# Fitting a minibinder to L-threonylcarbamoyladenylate synthase

How can a small protein cover an oily patch while also satisfying the charges and backbone groups around it? That is the problem at this site on L-threonylcarbamoyladenylate synthase from Elusimicrobium minutum, where helices and loops mix leucines and phenylalanines with lysine and glutamate. All structures and binding effects described here are inferred by computation, not observed in experiments.

Target sequence: MKTRIFKIEEVTKEIMLQAVNDLKNGAVIIAPTDTVYGIMADALNPQAVKRMCEIKQKPSDVPLQYLASDIKYAKRIALFSPKATLLAEKYWPGPLTIIVPPSKEGKKYLRGFDTLGIRVPKNDFIANLLNAFGGVAAASSANLHSKPVINSQEELIKEFNGKVDYIFTGGQFSSESSTVLSLEPFKIFREGGIKEKDVLNFFAENANIF

Starting binder: MEEGILAGLDEETRRRLARRLTRAYFYLAKRFKERGYSTSELREAFVRLMIELFGRDLFINTAVDVFGELNQ

Predicted structure:
């Protein structure tokens, strides 16, 4: 297949709308996030998600993350307890993935799991793409499963050209991945840029201020 | 997550003690702020104490509940 490759600074409104329409029709897209390059597909298109996982070589029993443009879209597909809402308001947009139970609408996204891992990434390009798309995509890091993160656009293109529909290159990346946690029970599954100590202190500090 | 060293008490007693300690902490922190005192050491001590006594889950739940009650 032929991959369309753009630097994000060269993406026009027309190119963005084409990519969004193609995403709605099952395209697999690679784009920069605030942490790493991400690979994404329409979360409600099972064939697109399956293709994305095959390209990444991701086992079917390993859950995906979901990228939302903002907390409003995240709350459409997931139930946010008061503590989850406080945490999202503190850290989103940003490198925090919160594992939450689905809403009625969110049940369509589960793919055989019981919960959804959702993040609102801090990146203008992804935010614009997700807003135009309609809010939520299934996502993972843009590297083969169990292989190192790809930071270089040259390595990204070498690995994924001819395998995905779009590669958008550019952006700025942190040195750390997102933090992944649940709140019922509280558990850190991956500690990234946001440390457990900071989360615990936030609940004590926030309770004082507000 | 550990339920803390008070896991041997019944759940109602654990919840009541956690709430009393959290309300006392909120009162002290408010008084510190009113006088211009830093609350950072008080907060860190409170977090460590609550996790040791009750575990992370009850600490977080209690903090959120008490905050909601005092501000609503």
């Amino acid at each position: 297949m032929k991959t369309r490759i753009f630097k994000i600074e060269e993406v026009t409104k027309e190119i963005m709308l084409q990519a969004v329409n193609d995403l709605k029709n099952g395209a697999v897209i690679i784009a920069p996030t605030d942490t790493v390059y991400g690979i994404m597909a329409d979360a409600l298109n099972p064939q697109a998600v399956k293709r994305m996982c095959e390209i990444k070589q991701k086992p079917s029993d390993v859950p995906l993350q979901y990228l939302a443009s903002d907390i409003k879209y995240a709350k459409r597909i997931a139930l946010f307890s008061p503590k989850a809402t406080l945490l999202a308001e503190k850290y989103w947009p940003g490198p925090l993935t919160i594992i939450v139970p689905p809403s009625k609408e969110g049940k369509k996204y589960l793919r055989g799991f019981d919960t959804l891992g959702i993040r609102v990434p801090k990146n203008d390009f992804i935010a614009n793409l997700l807003n135009a798309f309609g809010g939520v995509a299934a996502a993972s890091s843009a590297n083969l499963h169990s292989k190192p993160v790809i930071n270089s656009q040259e390595e990204l293109i070498k690995e994924f050209n001819g395998k995905v529909d779009y590669i958008f290159t550019g952006g700025q990346f942190s040195s750390e991945s997102s933090t992944v946690l649940s709140l019922e029970p509280f558990k850190i599954f991956r500690e990234g840029g946001i440390k457990e100590k900071d989360v615990l202190n936030f609940f004590a500090e926030n309770a004082n201020i507000f | 997550m550990e339920e803390g060293i008070l896991a041997g008490l019944d759940e109602e007693t654990r919840r009541r003690l956690a709430r009393r300690l959290t309300r006392a902490y909120f009162y002290l922190a408010k008084r510190f702020k009113e006088r211009g005192y830093s609350t950072s050491e008080l907060r860190e001590a409170f977090v460590r104490l609550m996790i040791e006594l009750f575990g992370r889950d009850l600490f977080i739940n209690t903090a959120v509940d008490v905050f909601g009650e005092l501000n609503q």

The binder has 72 residues, so any higher number belongs to the target. Its third helix makes most of the contacts: Phe59, Ile60 and Val64 meet a patch that includes the target's Leu86, Phe186, Leu200 and Phe203. Each variant is made from, and compared with, the best design so far, called the incumbent.

## K33R

What happens when Lys33, in the binder's first helix, becomes arginine? Predicted affinity is far lower. The lysine only grazes the target's Asn208, and the variant cannot be placed reliably on the target. So faint a contact does not explain the drop.

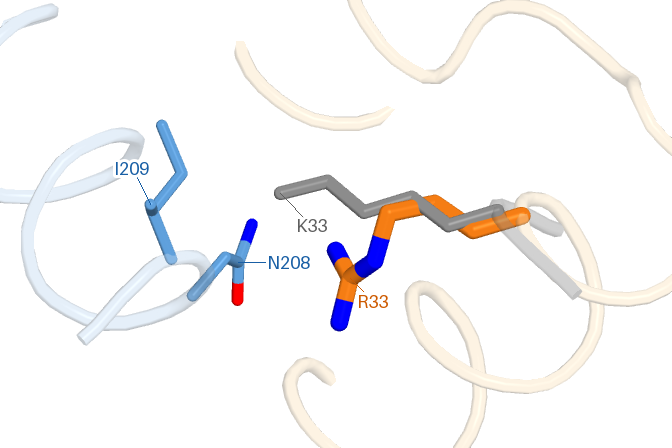
K33R near target Asn208 and Ile209, laid onto the earlier design's pose, with the old side chain gray, the new one orange and target residues blue. These views use one predicted model apiece and draw its polar contacts as dashes; the description keeps to bonds found in a majority of the models.

## F59L

Can leucine replace Phe59 in the third helix? The variant underperforms badly in silico. Phe59 rests against the target's Leu200, whereas the leucine variant finds no dependable binding position. Both are hydrophobic, so the ring's size or shape may matter.

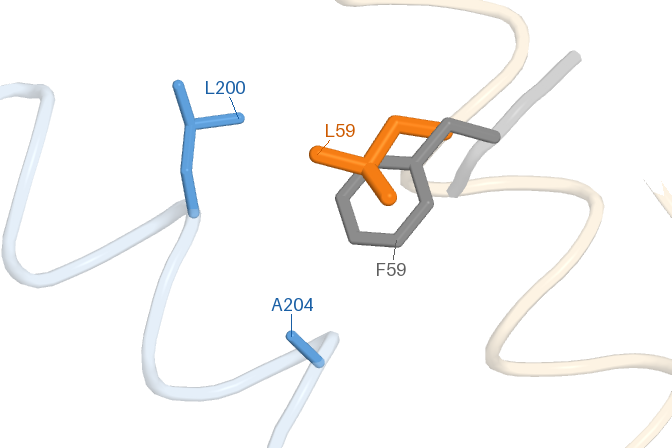
F59L beside target Leu200 and Ala204.

## K33R and F67A

What if Arg33 is paired with alanine in place of the third helix's Phe67? Predicted binding is greatly improved, and this variant becomes the incumbent.

Arg33 hydrogen-bonds to the backbone of the target's Phe210. Phe67 lay against Asn206, Ala207 and Phe210, while alanine just brushes Asn206 and Ile209, and the binder's Asn71 gains contact with Ile209. Since K33R alone fares poorly, removing the ring helps in this combination, perhaps by letting the end of the target chain settle differently. F67A alone is untested.

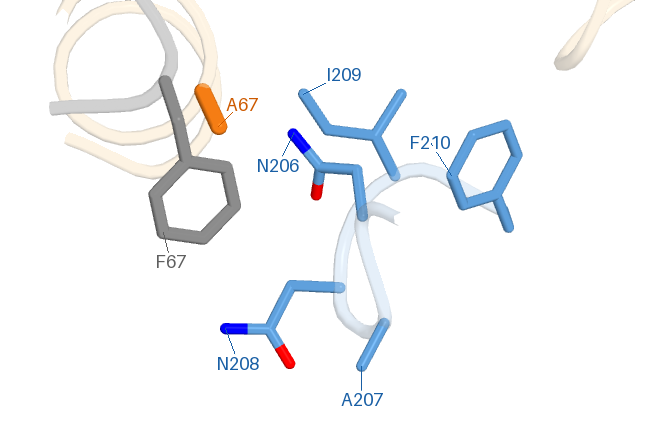
F67A beside target residues Asn206 through Phe210.

## F26Y and A67F

How does restoring Phe67 fare alongside tyrosine at position 26 of the first helix? Predicted binding is essentially unchanged, so the incumbent stays. Position 26 trades the target's Phe210 for Ala207, Phe67 meets Ala204 and Asn206, and the binder's Asn71 switches from Ile209 to Phe210. This segment seems to allow more than one arrangement, and alanine is not obligatory at 67.

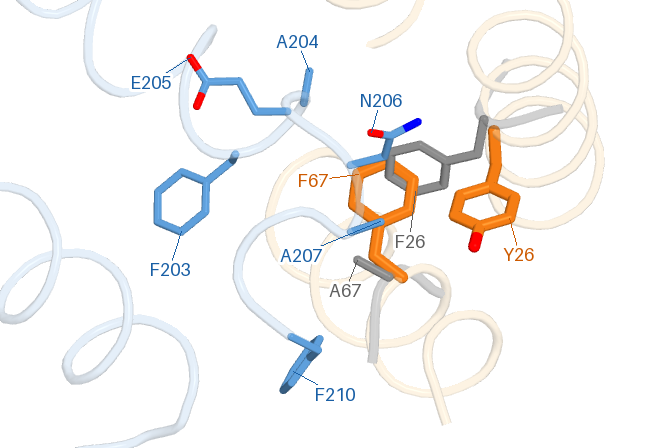
A67F and F26Y near target residues Phe203 through Ala207 and Phe210.

## E44K and N61Y

Suppose the second helix's Glu44 becomes lysine and the third helix's Asn61 becomes tyrosine: what follows? This variant is expected to be a much weaker binder, and its placement is uncertain. Glu44 forms a salt bridge with the target's Lys197, and Asn61 hydrogen-bonds to Lys83. Charge repulsion at the former or crowding at the latter could be responsible.

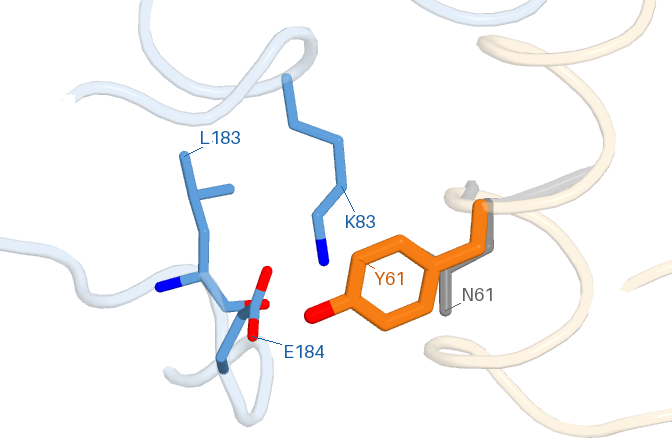
N61Y near target Lys83, Leu183 and Glu184, laid onto the earlier design's pose.

## A67P

Does proline suit the binder's position 67? Predicted affinity is much lower. Alanine's light touch on the target's Asn206 and Ile209 gives way to a complex that cannot be modelled with confidence. Proline lacks the amide hydrogen used in helical bonding and may distort the third helix.

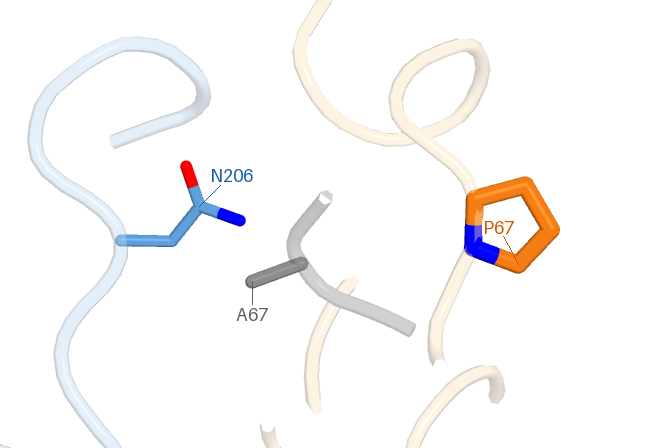
A67P beside target Asn206, laid onto the earlier design's pose.

## N71T

What does threonine do in place of Asn71, near the binder's end? Predicted binding is reduced. Asparagine sits against the target's Ile209, but threonine only skims Phe210, and the binder's Val64 loses contact with Lys83. The shorter, branched side chain may fit this edge less well.

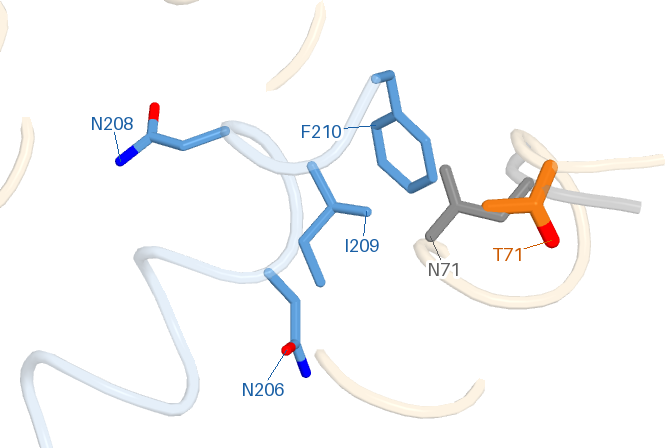
N71T near target Asn206, Asn208, Ile209 and Phe210.

## R33A and D57Y

How does the binder respond to alanine at 33 with tyrosine at 57, in the third helix? It underperforms severely in silico, without a trustworthy docking position. Arg33 hydrogen-bonds to the backbone of the target's Phe210, and Asp57 to that of Phe186 while touching Pro185. Alanine has no polar side chain and tyrosine is much bulkier than aspartate, so either edit could be costly.

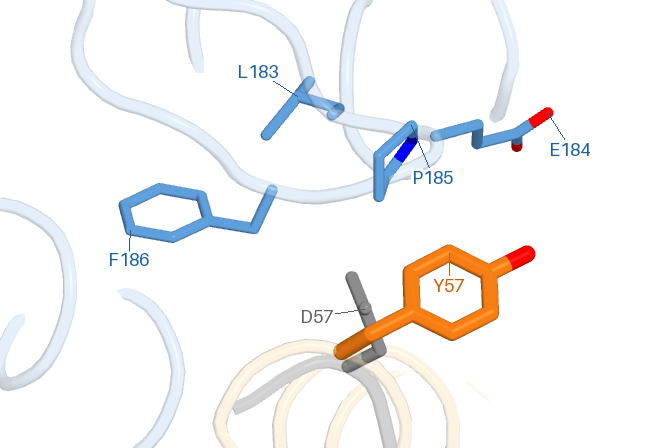
D57Y beside target residues Leu183 through Phe186.

## E44H and A67Y

What about histidine at the binder's position 44 and tyrosine at 67? Predicted affinity is far lower, and no reliable complex emerges. Histidine cannot reproduce Glu44's salt bridge to the target's Lys197, and tyrosine adds bulk beside Asn206 and Ile209. Phe67 is tolerated alongside Tyr26, however, so size alone is an incomplete explanation.

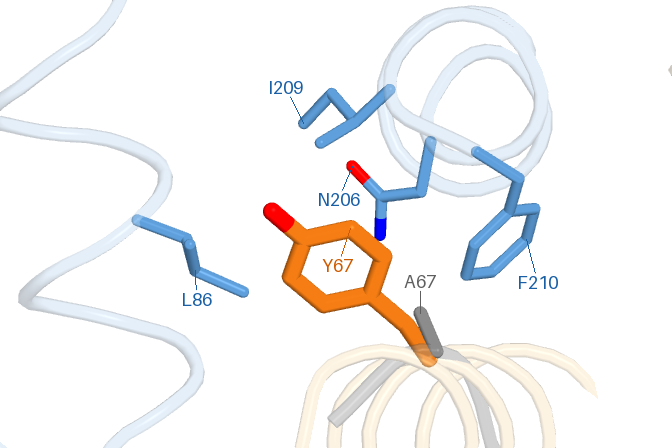
A67Y near target Leu86, Asn206, Ile209 and Phe210.

## R33H and F59R

Can the binder take histidine at 33 together with arginine at 59? Predicted binding is sharply reduced, with the binding position left unresolved. Histidine may not reach the target's Phe210 backbone, while arginine puts a charge where a ring covered Leu200. The result fits F59L in suggesting that the ring matters, though neither edit is isolated.

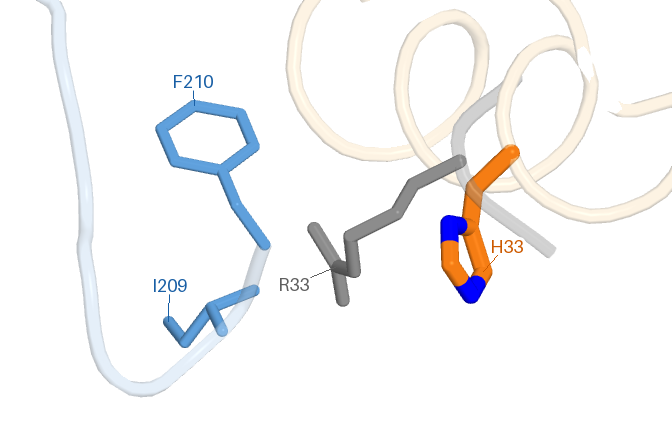
R33H near target Ile209 and Phe210, laid onto the earlier design's pose.

## D57E

What comes of lengthening the binder's Asp57 to glutamate? The variant is expected to be a weaker binder. Glutamate keeps the hydrogen bond to the target's Phe186 backbone and adds a salt bridge to Lys83, but loses contact with Pro185. The compact fit of aspartate seems worth more than the added charge pair.

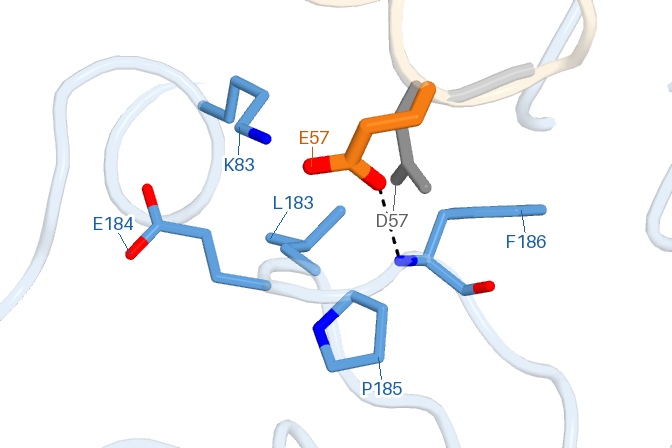
D57E near target Lys83 and Leu183 through Phe186.

## N61R and A63G

How do arginine at 61 and glycine at 63 affect the binder? The variant underperforms by a wide margin in silico and lacks a credible pose. Arginine replaces Asn61's hydrogen bond with a positive charge near the target's Lys83. Ala63 hardly meets Phe203, but glycine could loosen the third helix. Their effects cannot be separated.

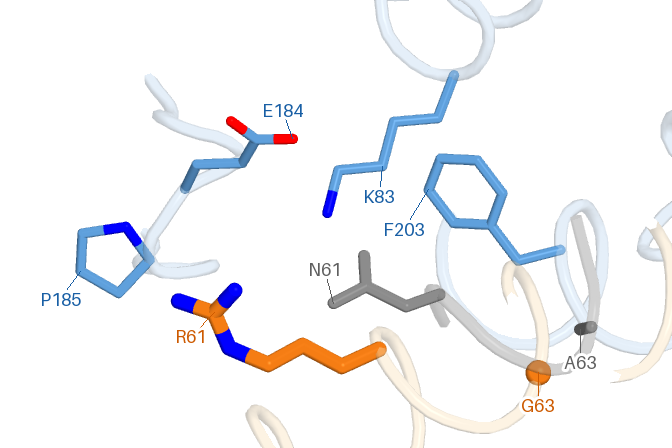
N61R and A63G near target Lys83, Glu184, Pro185 and Phe203.

## R56H

Can histidine stand in for Arg56 of the third helix? Predicted affinity is much lower. Histidine retains contact with the target's Phe186 and adds Leu200, but the salt bridge to Glu196 disappears. A short, mostly neutral ring probably cannot serve that acidic partner.

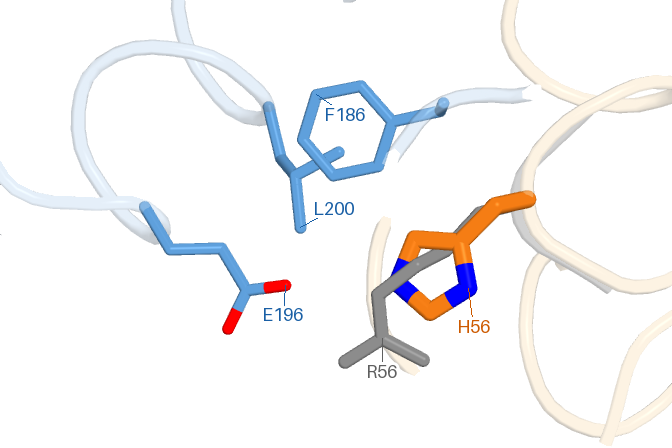
R56H among target Phe186, Glu196 and Leu200.

## R33D and D57M

What results from aspartate at the binder's position 33 and methionine at 57? Predicted binding is strongly reduced, and the model offers no dependable placement. Aspartate reverses the charge beside the target's Phe210, and methionine removes the carboxylate beside the Phe186 backbone. Both original hydrogen bonds are at risk, so the blame cannot be assigned.

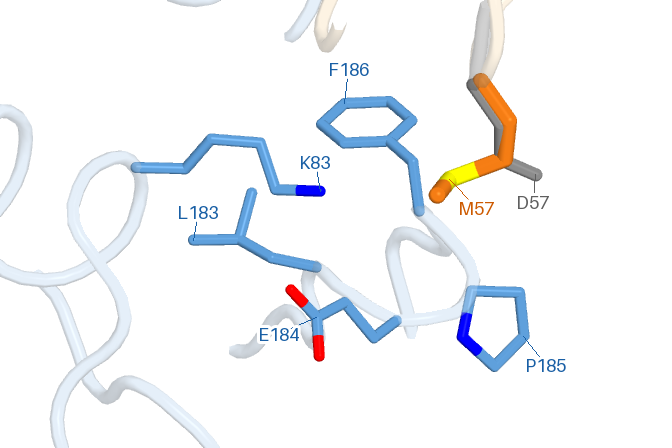
D57M near target Lys83 and Leu183 through Phe186.

## R56K

How does lysine compare with arginine at the binder's position 56? It outperforms in silico, and the edit joins the incumbent. Lysine keeps both the Phe186 contact and the Glu196 salt bridge, and also lies against the target's Leu200. Histidine reaches Leu200 too, which suggests that this extra packing pays only when the charge pair survives.

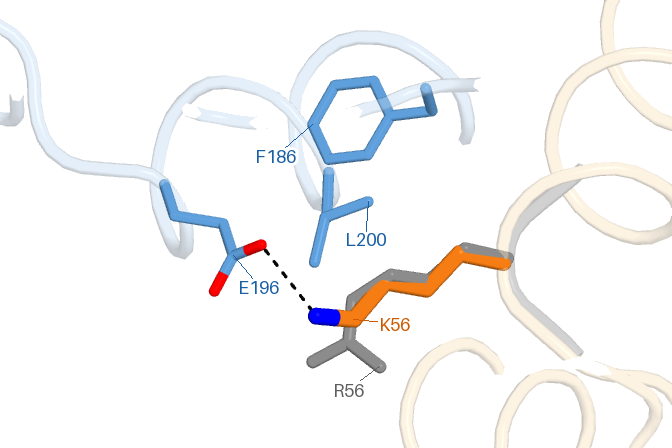
R56K among target Phe186, Glu196 and Leu200.

## N61D

What changes when the binder's Asn61 becomes aspartate? Predicted binding is about the same, and the incumbent stays. A salt bridge replaces the hydrogen bond and packing with the target's Lys83, while the binder's Arg43 loses its salt bridge to Glu205. The gain and losses may roughly cancel.

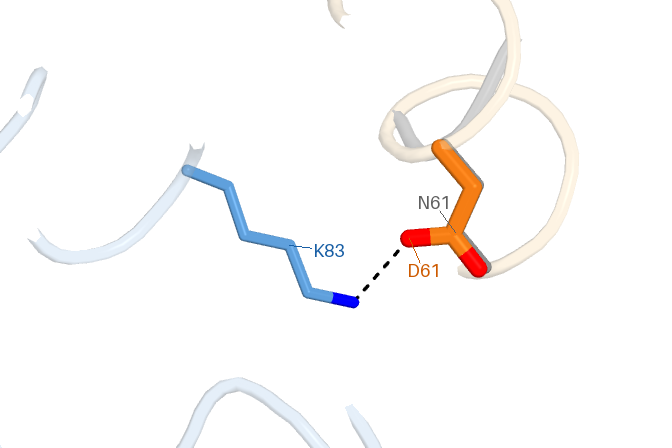
N61D beside target Lys83.

## What this target wants

The best design carries K33R, F67A and R56K. It is expected to be a far stronger binder than the start, and its interface is modelled with confidence.

Final binder: MEEGILAGLDEETRRRLARRLTRAYFYLAKRFRERGYSTSELREAFVRLMIELFGKDLFINTAVDVAGELNQ

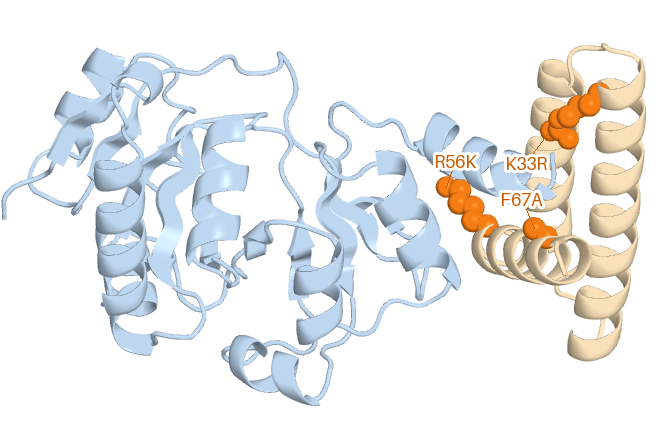
The whole final complex, with the target pale blue, the binder pale orange and side chains that differ from the start as orange spheres.

The predictions favor a hydrophobic center on the binder's third helix. Phe59 covers the target's Leu200 and Ala204, and even leucine substitutes poorly. Ile60 and Val64 meet Phe203 and its neighbors, while Tyr25, Arg43, Phe46 and Ile51 add support around Leu200, Ala204 and Glu205, although none of these is varied.

Around that center, the favored binder residues are lysine at 56, pairing with the target's Glu196; compact aspartate at 57, against Pro185 and the Phe186 backbone; and asparagine or aspartate at 61, facing Lys83. Glu44 seems worth keeping, though it is changed only alongside other edits.

At the end of the target chain, the predictions favor Arg33 together with Ala67, plus Asn71. In the final model, Arg33 rests against Phe210, and Asn71 hydrogen-bonds to the Ile209 backbone. They disfavor proline at 67, threonine at 71 and histidine at 56, and they show that an added salt bridge need not improve predicted binding when other contacts are lost.